A binder to this site on the STAS/SEC14 domain-containing protein from Alteromonadales faces a mixed surface. Hydrophobic side chains lie among acidic groups and exposed loop backbone, so covering the former means displacing water from polar atoms that still need partners.

The target sequence is: MFSIHGEWKIEVCGNVVVQWFSGTWNEEAIIAYVKEFRAKTSPLKGSPWAIVSSFEDWEFGVPAIDKHIEEHCQWFKNNGCSKDCHIYTESAAKEMQLERLIPHTDASYERQVFTNAEDASTWLASHGFLIDGLSINRIANQ

The starting design, a 74-residue minibinder, is: MYEELKRLARQYGLDPDNADVLEFLNMAHRLYHNALRHSGMTEEEIMAYIREQMAMFRDFYRANPPKYGGRKVR

Predicted starting complex, target first:
């Protein structure tokens, strides 16, 4: 049994969930994060909502977290998340990891990668999810 | 350990002077030390995982070359 290693922030802004991830994660971190995420997003169920997440400071995790990530992504996709924005400076390593673990776009769920919060904000607005880039940056630049 | 990861990358046909490969190696190096201290994994288990991830990175990178080409570390 180990202490949590990995950091996150989750803030629900209307119908947009803004997240930030940092560091190298162990299993204890992903378990705690999923619990917090689902508790905070419980009021959003029943209508479509969106996620925007910064992976700029994220540096992988131990192999035990992969199945948790896959199960969690299926959960939020099946529980009303229709748009999923990932923000990070171009990185082949992060692209490989996230493409492997995160569900691909289909009729009910769309994932898109951006290099900055303003482009993510514009894309979300075009789909009816209103959040400004300043709000995204406030949480993502922790 | 980092020099060992660079040797491993060369064995997989990955150039450690390429910026994308170097970024992967830096992340793998941090994973190694973090996992050793905070996950209960043995060094052998960690290295098996890193080898698996490196093979996946190699295959992904070859199939999806960067839009702007590979970069060298300055």
């Amino acid at each position: 049994m180990f202490s949590i290693h990995g950091e996150w922030k989750i803030e629900v802004c209307g119908n947009v969930v803004v997240q930030w991830f940092s560091g190298t994660w162990n299993e204890e971190a992903i378990i705690a994060y999923v619990k917090e995420f689902r508790a905070k997003t419980s009021p959003l169920k029943g209508s479509p909502w969106a996620i925007v997440s910064s992976f700029e400071d994220w540096e992988f995790g131990v192999p035990a977290i992969d199945k948790h990530i896959e199960e969690h992504c299926q959960w939020f996709k099946n529980n009303g998340c229709s748009k999923d924005c990932h923000i990070y400076t171009e990185s082949a390593a992060k692209e490989m990891q996230l493409e492997r673990l995160i569900p691909h776009t289909d009729a009910s769920y769309e994932r898109q990668v951006f290099t900055n919060a303003e482009d993510a904000s514009t894309w979300l607005a075009s789909h009816g999810f209103l959040i400004d880039g300043l709000s995204i940056n406030r949480i993502a630049n922790q | 350990m980092y020099e060992e990861l660079k040797r491993l990358a060369r064995q997989y046909g990955l150039d450690p002077d390429n910026a994308d490969v170097l970024e992967f190696l830096n992340m793998a190096h941090r994973l190694y030390h973090n996992a050793l201290r905070h996950s209960g994994m043995t060094e052998e288990e960690i290295m098996a995982y890193i080898r698996e991830q490196m093979a996946m990175f190699r295959d992904f990178y070859r199939a999806n070359p960067p839009k702007y080409g590979g970069r060298k570390v300055r």

All structures here are modelled, and every effect on binding is a prediction drawn from them, not a measurement. Each trial is compared with the parent sequence, the best design up to that point. Target residues are labelled as such, and all others belong to the binder.

The thing to know about trial 1, R30N with Y49R, is that it is predicted to weaken binding. On helix 2, N30 trades a salt bridge with target E59 for a hydrogen bond. On helix 3, R49 gains a salt bridge with target D66 but sits near the like charge of target R100. Either the lost bridge or the repulsion could be responsible, and neither mutation is kept.

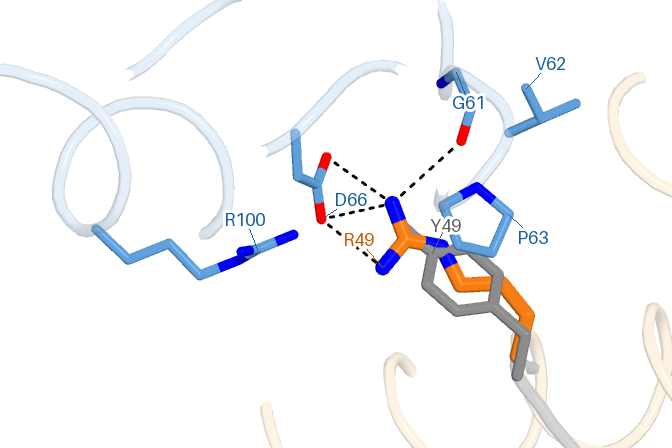
Y49R is shown near target G61, P63, D66 and R100, with the old side chain gray, the new one orange and target residues blue. Here and below, any dashes link polar atoms that lie close in one sampled model; a bond that most other predictions lack is treated as absent in the text.

For trial 2, our model estimates that F24W with R30K leaves binding about the same. K30 preserves the salt bridge with target E59, as another positive side chain can. W24 still rests against target A93 but loses target F60. The parent sequence stands.

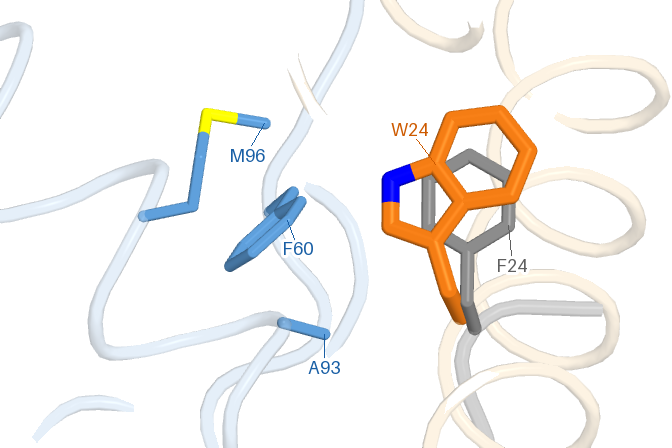
F24W is shown with target F60, A93 and M96.

Trial 3 evaluates A9L with M27Q, and the predicted effect on binding is favorable. Position 9, on helix 1, makes no steady target contact before or after, while Q27 lies against target E59 and F60 as methionine did. Glutamine may suit this partly charged spot, or leucine may steady the fold, but the contacts do not decide. Both mutations enter the parent sequence.

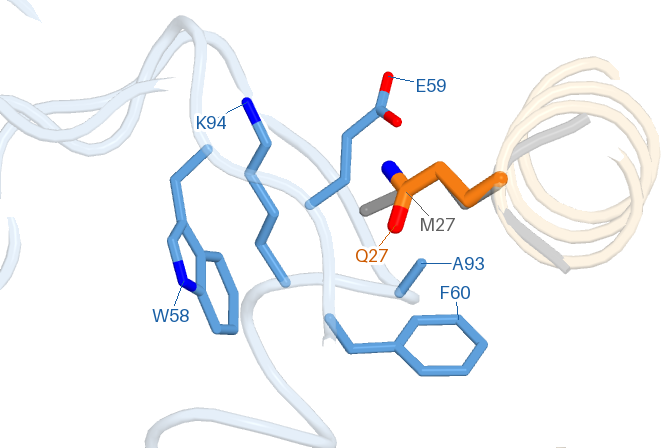
M27Q is shown among target W58, E59, F60, A93 and K94.

In trial 4, R37E with Q53L is expected to leave the interaction essentially alone. Residue 37 only grazes target F2 with either charge. L53 gives up the hydrogen bond to target Q97 but stays against target F60, and new hydrogen bonds from Q27 and N34 may compensate. Neither mutation is carried forward.

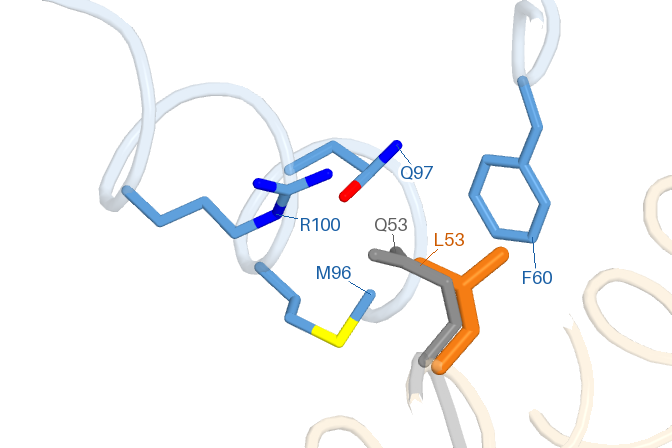
Q53L is shown beside target F60, M96, Q97 and R100.

By our estimate, H38Q with M41W in trial 5 greatly diminishes binding. Q38 holds on to target H5 but loses the backbone hydrogen bond to target N26. In the following loop, W41 keeps target P63 and loses target V62. A rigid indole may fit here less well than flexible methionine, though either mutation could carry the cost. Both are dropped.

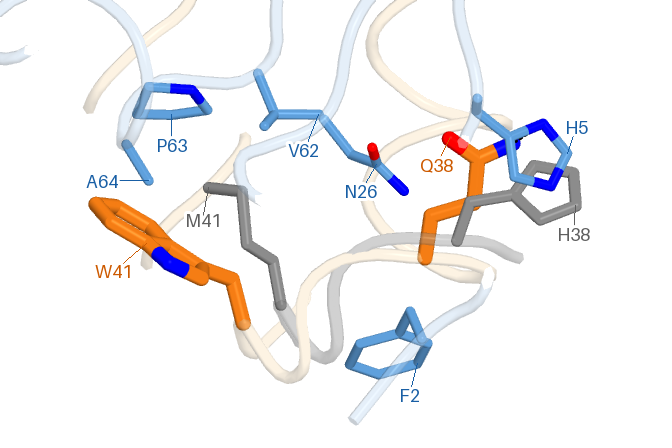
H38Q and M41W are shown with target H5, N26, V62 and P63.

Trial 6 tests E23L with F60M, and the computed call is unfavorable. Leucine cannot make the glutamate's hydrogen bond to target S91 and only brushes that residue. At binder position 60, methionine touches target A92 and M96, where the ring covered target E95 and M96. The effects are not separated here, and the parent sequence stays.

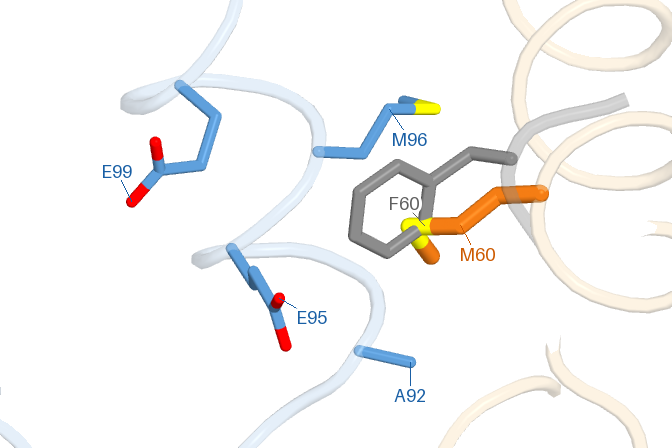
The binder's F60M is shown near target A92, E95 and M96.

The point about trial 7, R37E with Y61F, is that it is predicted to strengthen the interaction. E37 remains at the fringe of target F2. F61 settles against target A92, where tyrosine had no steady contact in the parent sequence, perhaps because a less polar ring suits that methyl group. Elsewhere, N34 gains hydrogen bonds to target T24 and W25, and K67 a salt bridge with target E95. Both mutations are kept and share the credit.

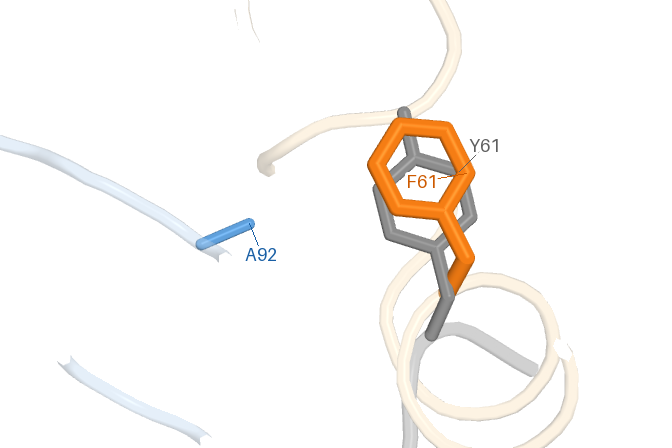
Y61F is shown next to target A92.

Our model finds that Q27E with N34M, in trial 8, makes little difference to binding. E27 keeps its neighbors and adds a hydrogen bond to the backbone of target F60. M34 replaces hydrogen bonds to target T24 and W25 with broader packing that reaches target N26, plausibly an even exchange. The parent sequence is retained.

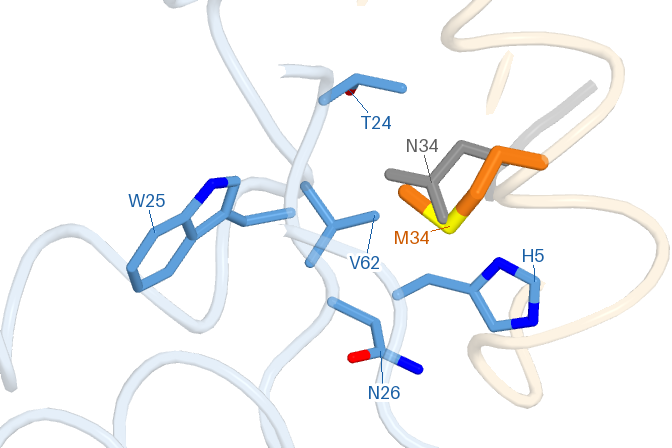
N34M is shown with target H5, T24, W25 and N26.

Trial 9 assesses P65L alone, and the prediction is favorable. Neither residue contacts the target steadily, and F61 even loses its contact with target A92, so the interface does not explain the gain. Proline lacks the backbone NH used in helical hydrogen bonding, so leucine may stabilize this stretch of helix 3. P65L joins the parent sequence.

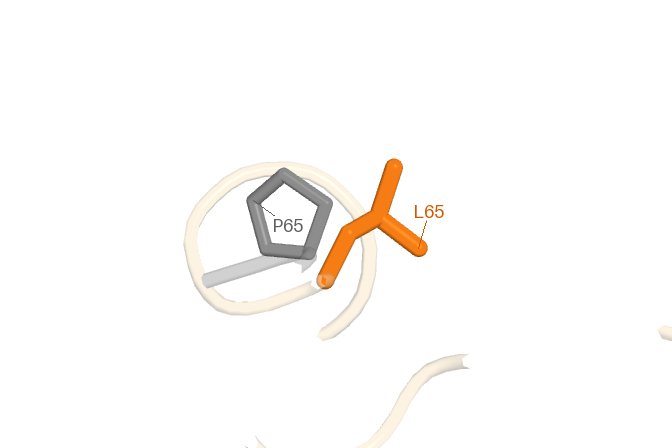
P65L is shown with no target residue close enough to draw.

What matters about H38M with F57Y, in trial 10, is that it sharply weakens the modelled interaction. M38 still meets target H5 and N26, and Y57 still covers target A92, A93 and M96, although F24 and N34 lose some contacts. The size of the drop is not obvious from this. A hydroxyl on a nonpolar patch or the missing imidazole may be costly, and both mutations are discarded.

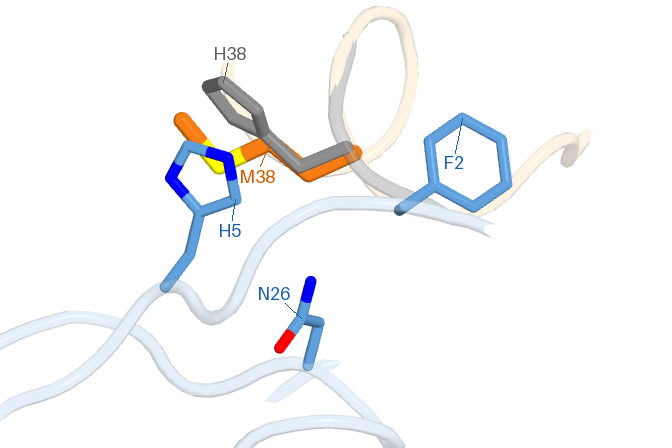
H38M is shown beside target F2, H5 and N26.

For trial 11, the estimate is that L31W with N34W diminishes binding. W31 hydrogen-bonds to the backbone of target G61 but loses leucine's packing against target G61 and V62. W34 reaches target V62 while giving up the hydrogen bonds to target T24 and W25. Indoles on adjacent helical turns may be too bulky for these loops, and neither is kept.

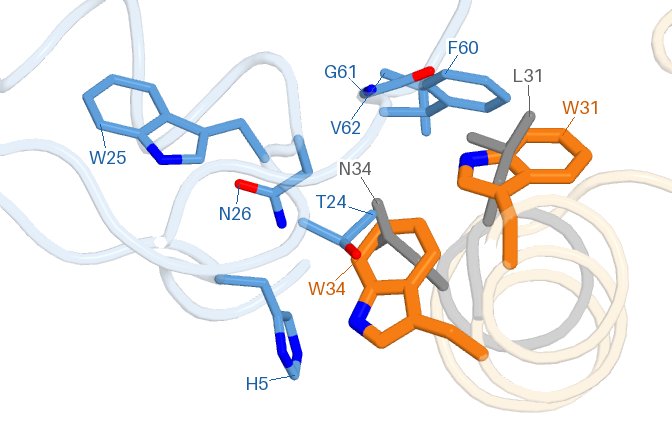
L31W and N34W are shown among target H5, T24, W25, F60, G61 and V62.

Trial 12 evaluates D20I with Q53L, and the computed verdict is strongly unfavorable. Both new side chains keep their packing, but I20 loses the hydrogen bond to the backbone of target A92, and L53 the one to target Q97. Because Q53L is tolerated in trial 4, suspicion falls on D20I, although the background differs and it is not tested alone. The parent sequence is unchanged.

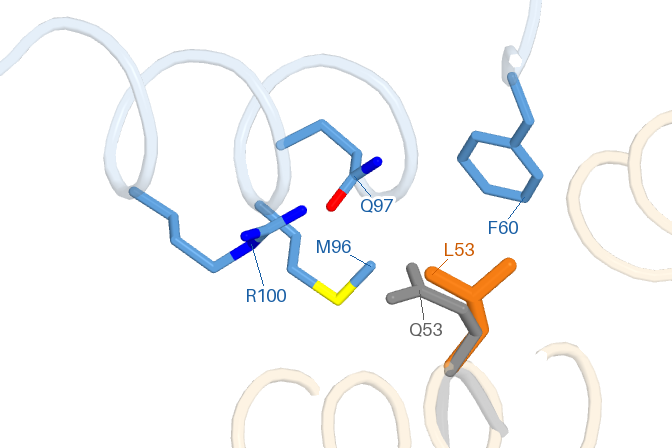
Q53L is shown with target F60, M96, Q97 and R100.

The thing to know about Y68R, in trial 13, is that it is expected to weaken binding. Tyrosine lies across target S91 and A92 and hydrogen-bonds to target E95. Arginine makes a salt bridge with that glutamate but leaves target S91, and packing on target F60 and V62 thins elsewhere. The ring's fit seems worth more than the added charge, so Y68 stays.

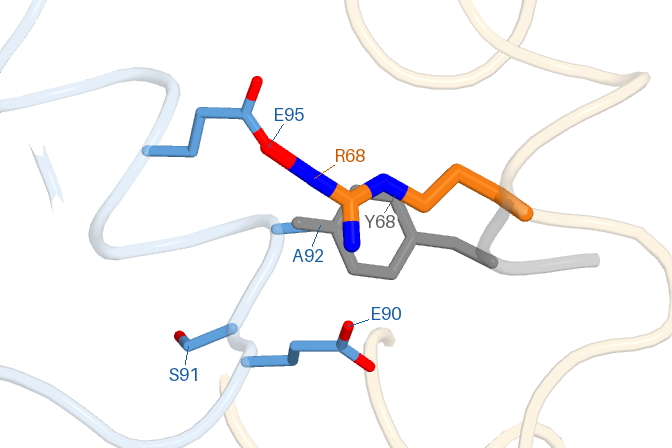
Y68R is shown near target E90, S91, A92 and E95.

Our model estimates that F24N with L31F, in trial 14, reduces binding. The small, polar N24 has no steady contact where phenylalanine spanned target F60 and A93. F31 picks up target T24 but also leaves target F60. Uncovering that aromatic side chain is a plausible shared cause, and the pair is set aside.

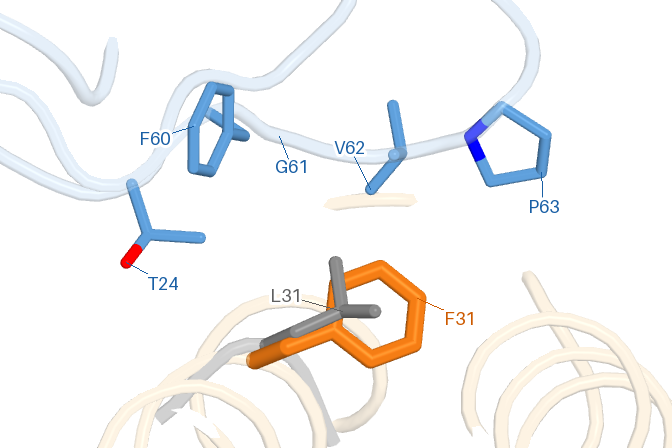
L31F is shown with target T24, F60, G61 and V62.

Trial 15 examines N34M with E37R, and the predicted call is neutral. M34 again exchanges hydrogen bonds for wider packing, and R37 scarcely reaches target F2. Together with trials 4 and 8, this suggests that position 34 accepts methionine and that charge at 37 matters little. The parent sequence keeps N34 and E37.

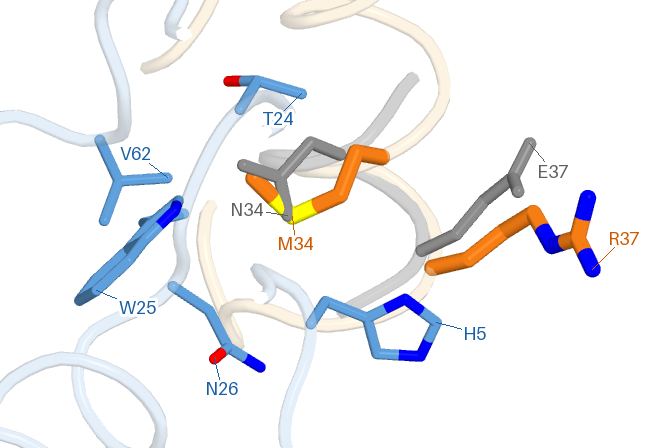
N34M and E37R are shown with target H5, T24, W25 and N26.

In trial 16, E23L on its own is predicted to weaken the interaction. The hydrogen bond to target S91 disappears, and leucine finds no steady contact in its place. The position appears to need a polar partner for the serine, which may also account for some of the loss in trial 6. E23 is retained.

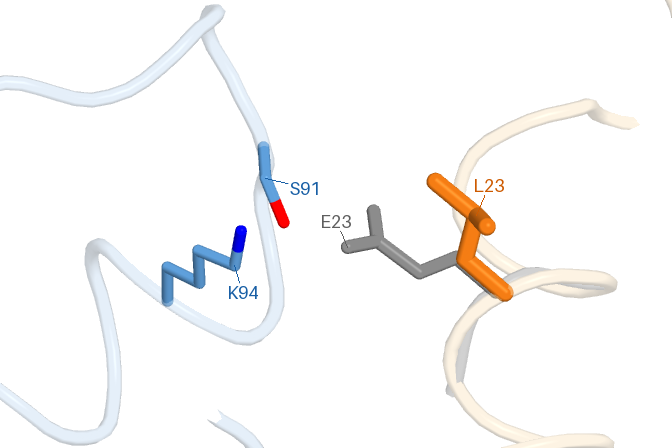
E23L is shown beside target S91 and K94.

For A28W with F57L, in trial 17, the model estimates a large loss of binding. W28 presses on target F60, which alanine hardly reached, while L31 loses target F60 and V62. L57 keeps target M96 but no longer covers target A92 and A93. Crowding at 28 and underfilling at 57 are both plausible, and neither mutation is adopted.

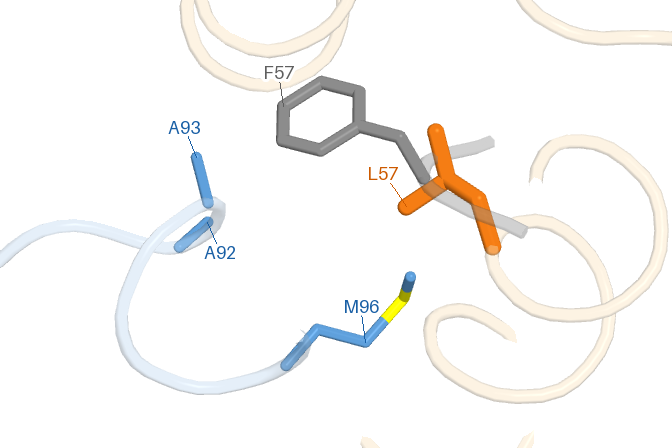
F57L is shown with target A92, A93 and M96.

Trial 18 evaluates Q53N, and the prediction is strongly unfavorable. Glutamine rests on target F60 and hydrogen-bonds to target Q97, but the variant cannot be placed reliably on the target, so its contacts are unknown. Since leucine is tolerated in trial 4, losing the hydrogen bond alone is an unlikely explanation. Asparagine may be both too short for that bond and too polar to replace the packing. Q53 stays.

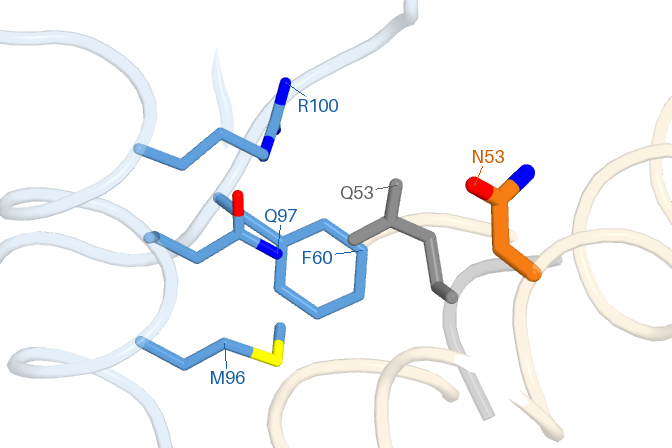
Q53N is shown laid onto the parent sequence's pose, near target F60, M96, Q97 and R100.

The best design overall is that of trial 9, carrying A9L, M27Q, R37E, Y61F and P65L. It is predicted to bind far better than the start, and its interface is modelled with confidence.

Its sequence is: MYEELKRLLRQYGLDPDNADVLEFLNQAHRLYHNALEHSGMTEEEIMAYIREQMAMFRDFFRANLPKYGGRKVR

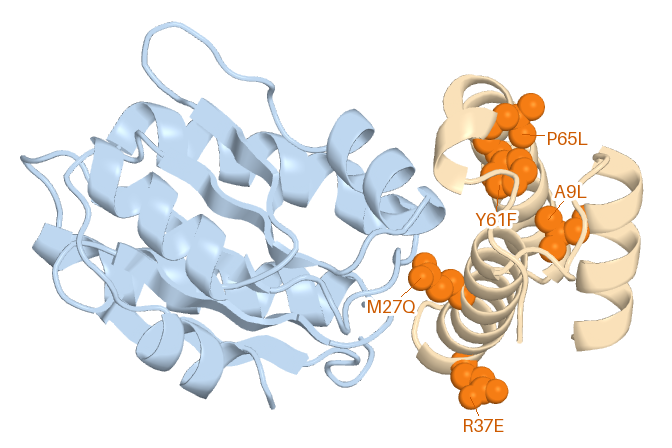
The whole final complex is shown with the target pale blue, the binder pale orange and side chains that differ from the start as orange spheres.

The predictions favor a hydrophobic center with closely fitted side chains. F24 and L31 cover target F60 and its surroundings, F57 and the binder's F60 cover the helix bearing target A92 and M96, and M41 and Y49 meet the loop around target P63. Position 53 appears to need enough reach to pack on target F60, which glutamine and leucine both supply.

Around that center, the predictions favor polar partners: D20 for the backbone of target A92, E23 for target S91, Q27 and a positive residue at 30 for target E59, H38 for target H5 and N26, and Y68 for target E95. Position 34 takes asparagine or methionine, position 37 seems indifferent to charge, and leucine is preferred to proline at 65, away from direct contact.

The clearest changes to avoid, each tested alone, are leucine at 23, asparagine at 53 and arginine at 68. Paired mutations also argue, less directly, against larger aromatics at 28, 31, 34 and 41, a small polar residue at 24, a nonpolar one at 20, and replacing H38 or F57.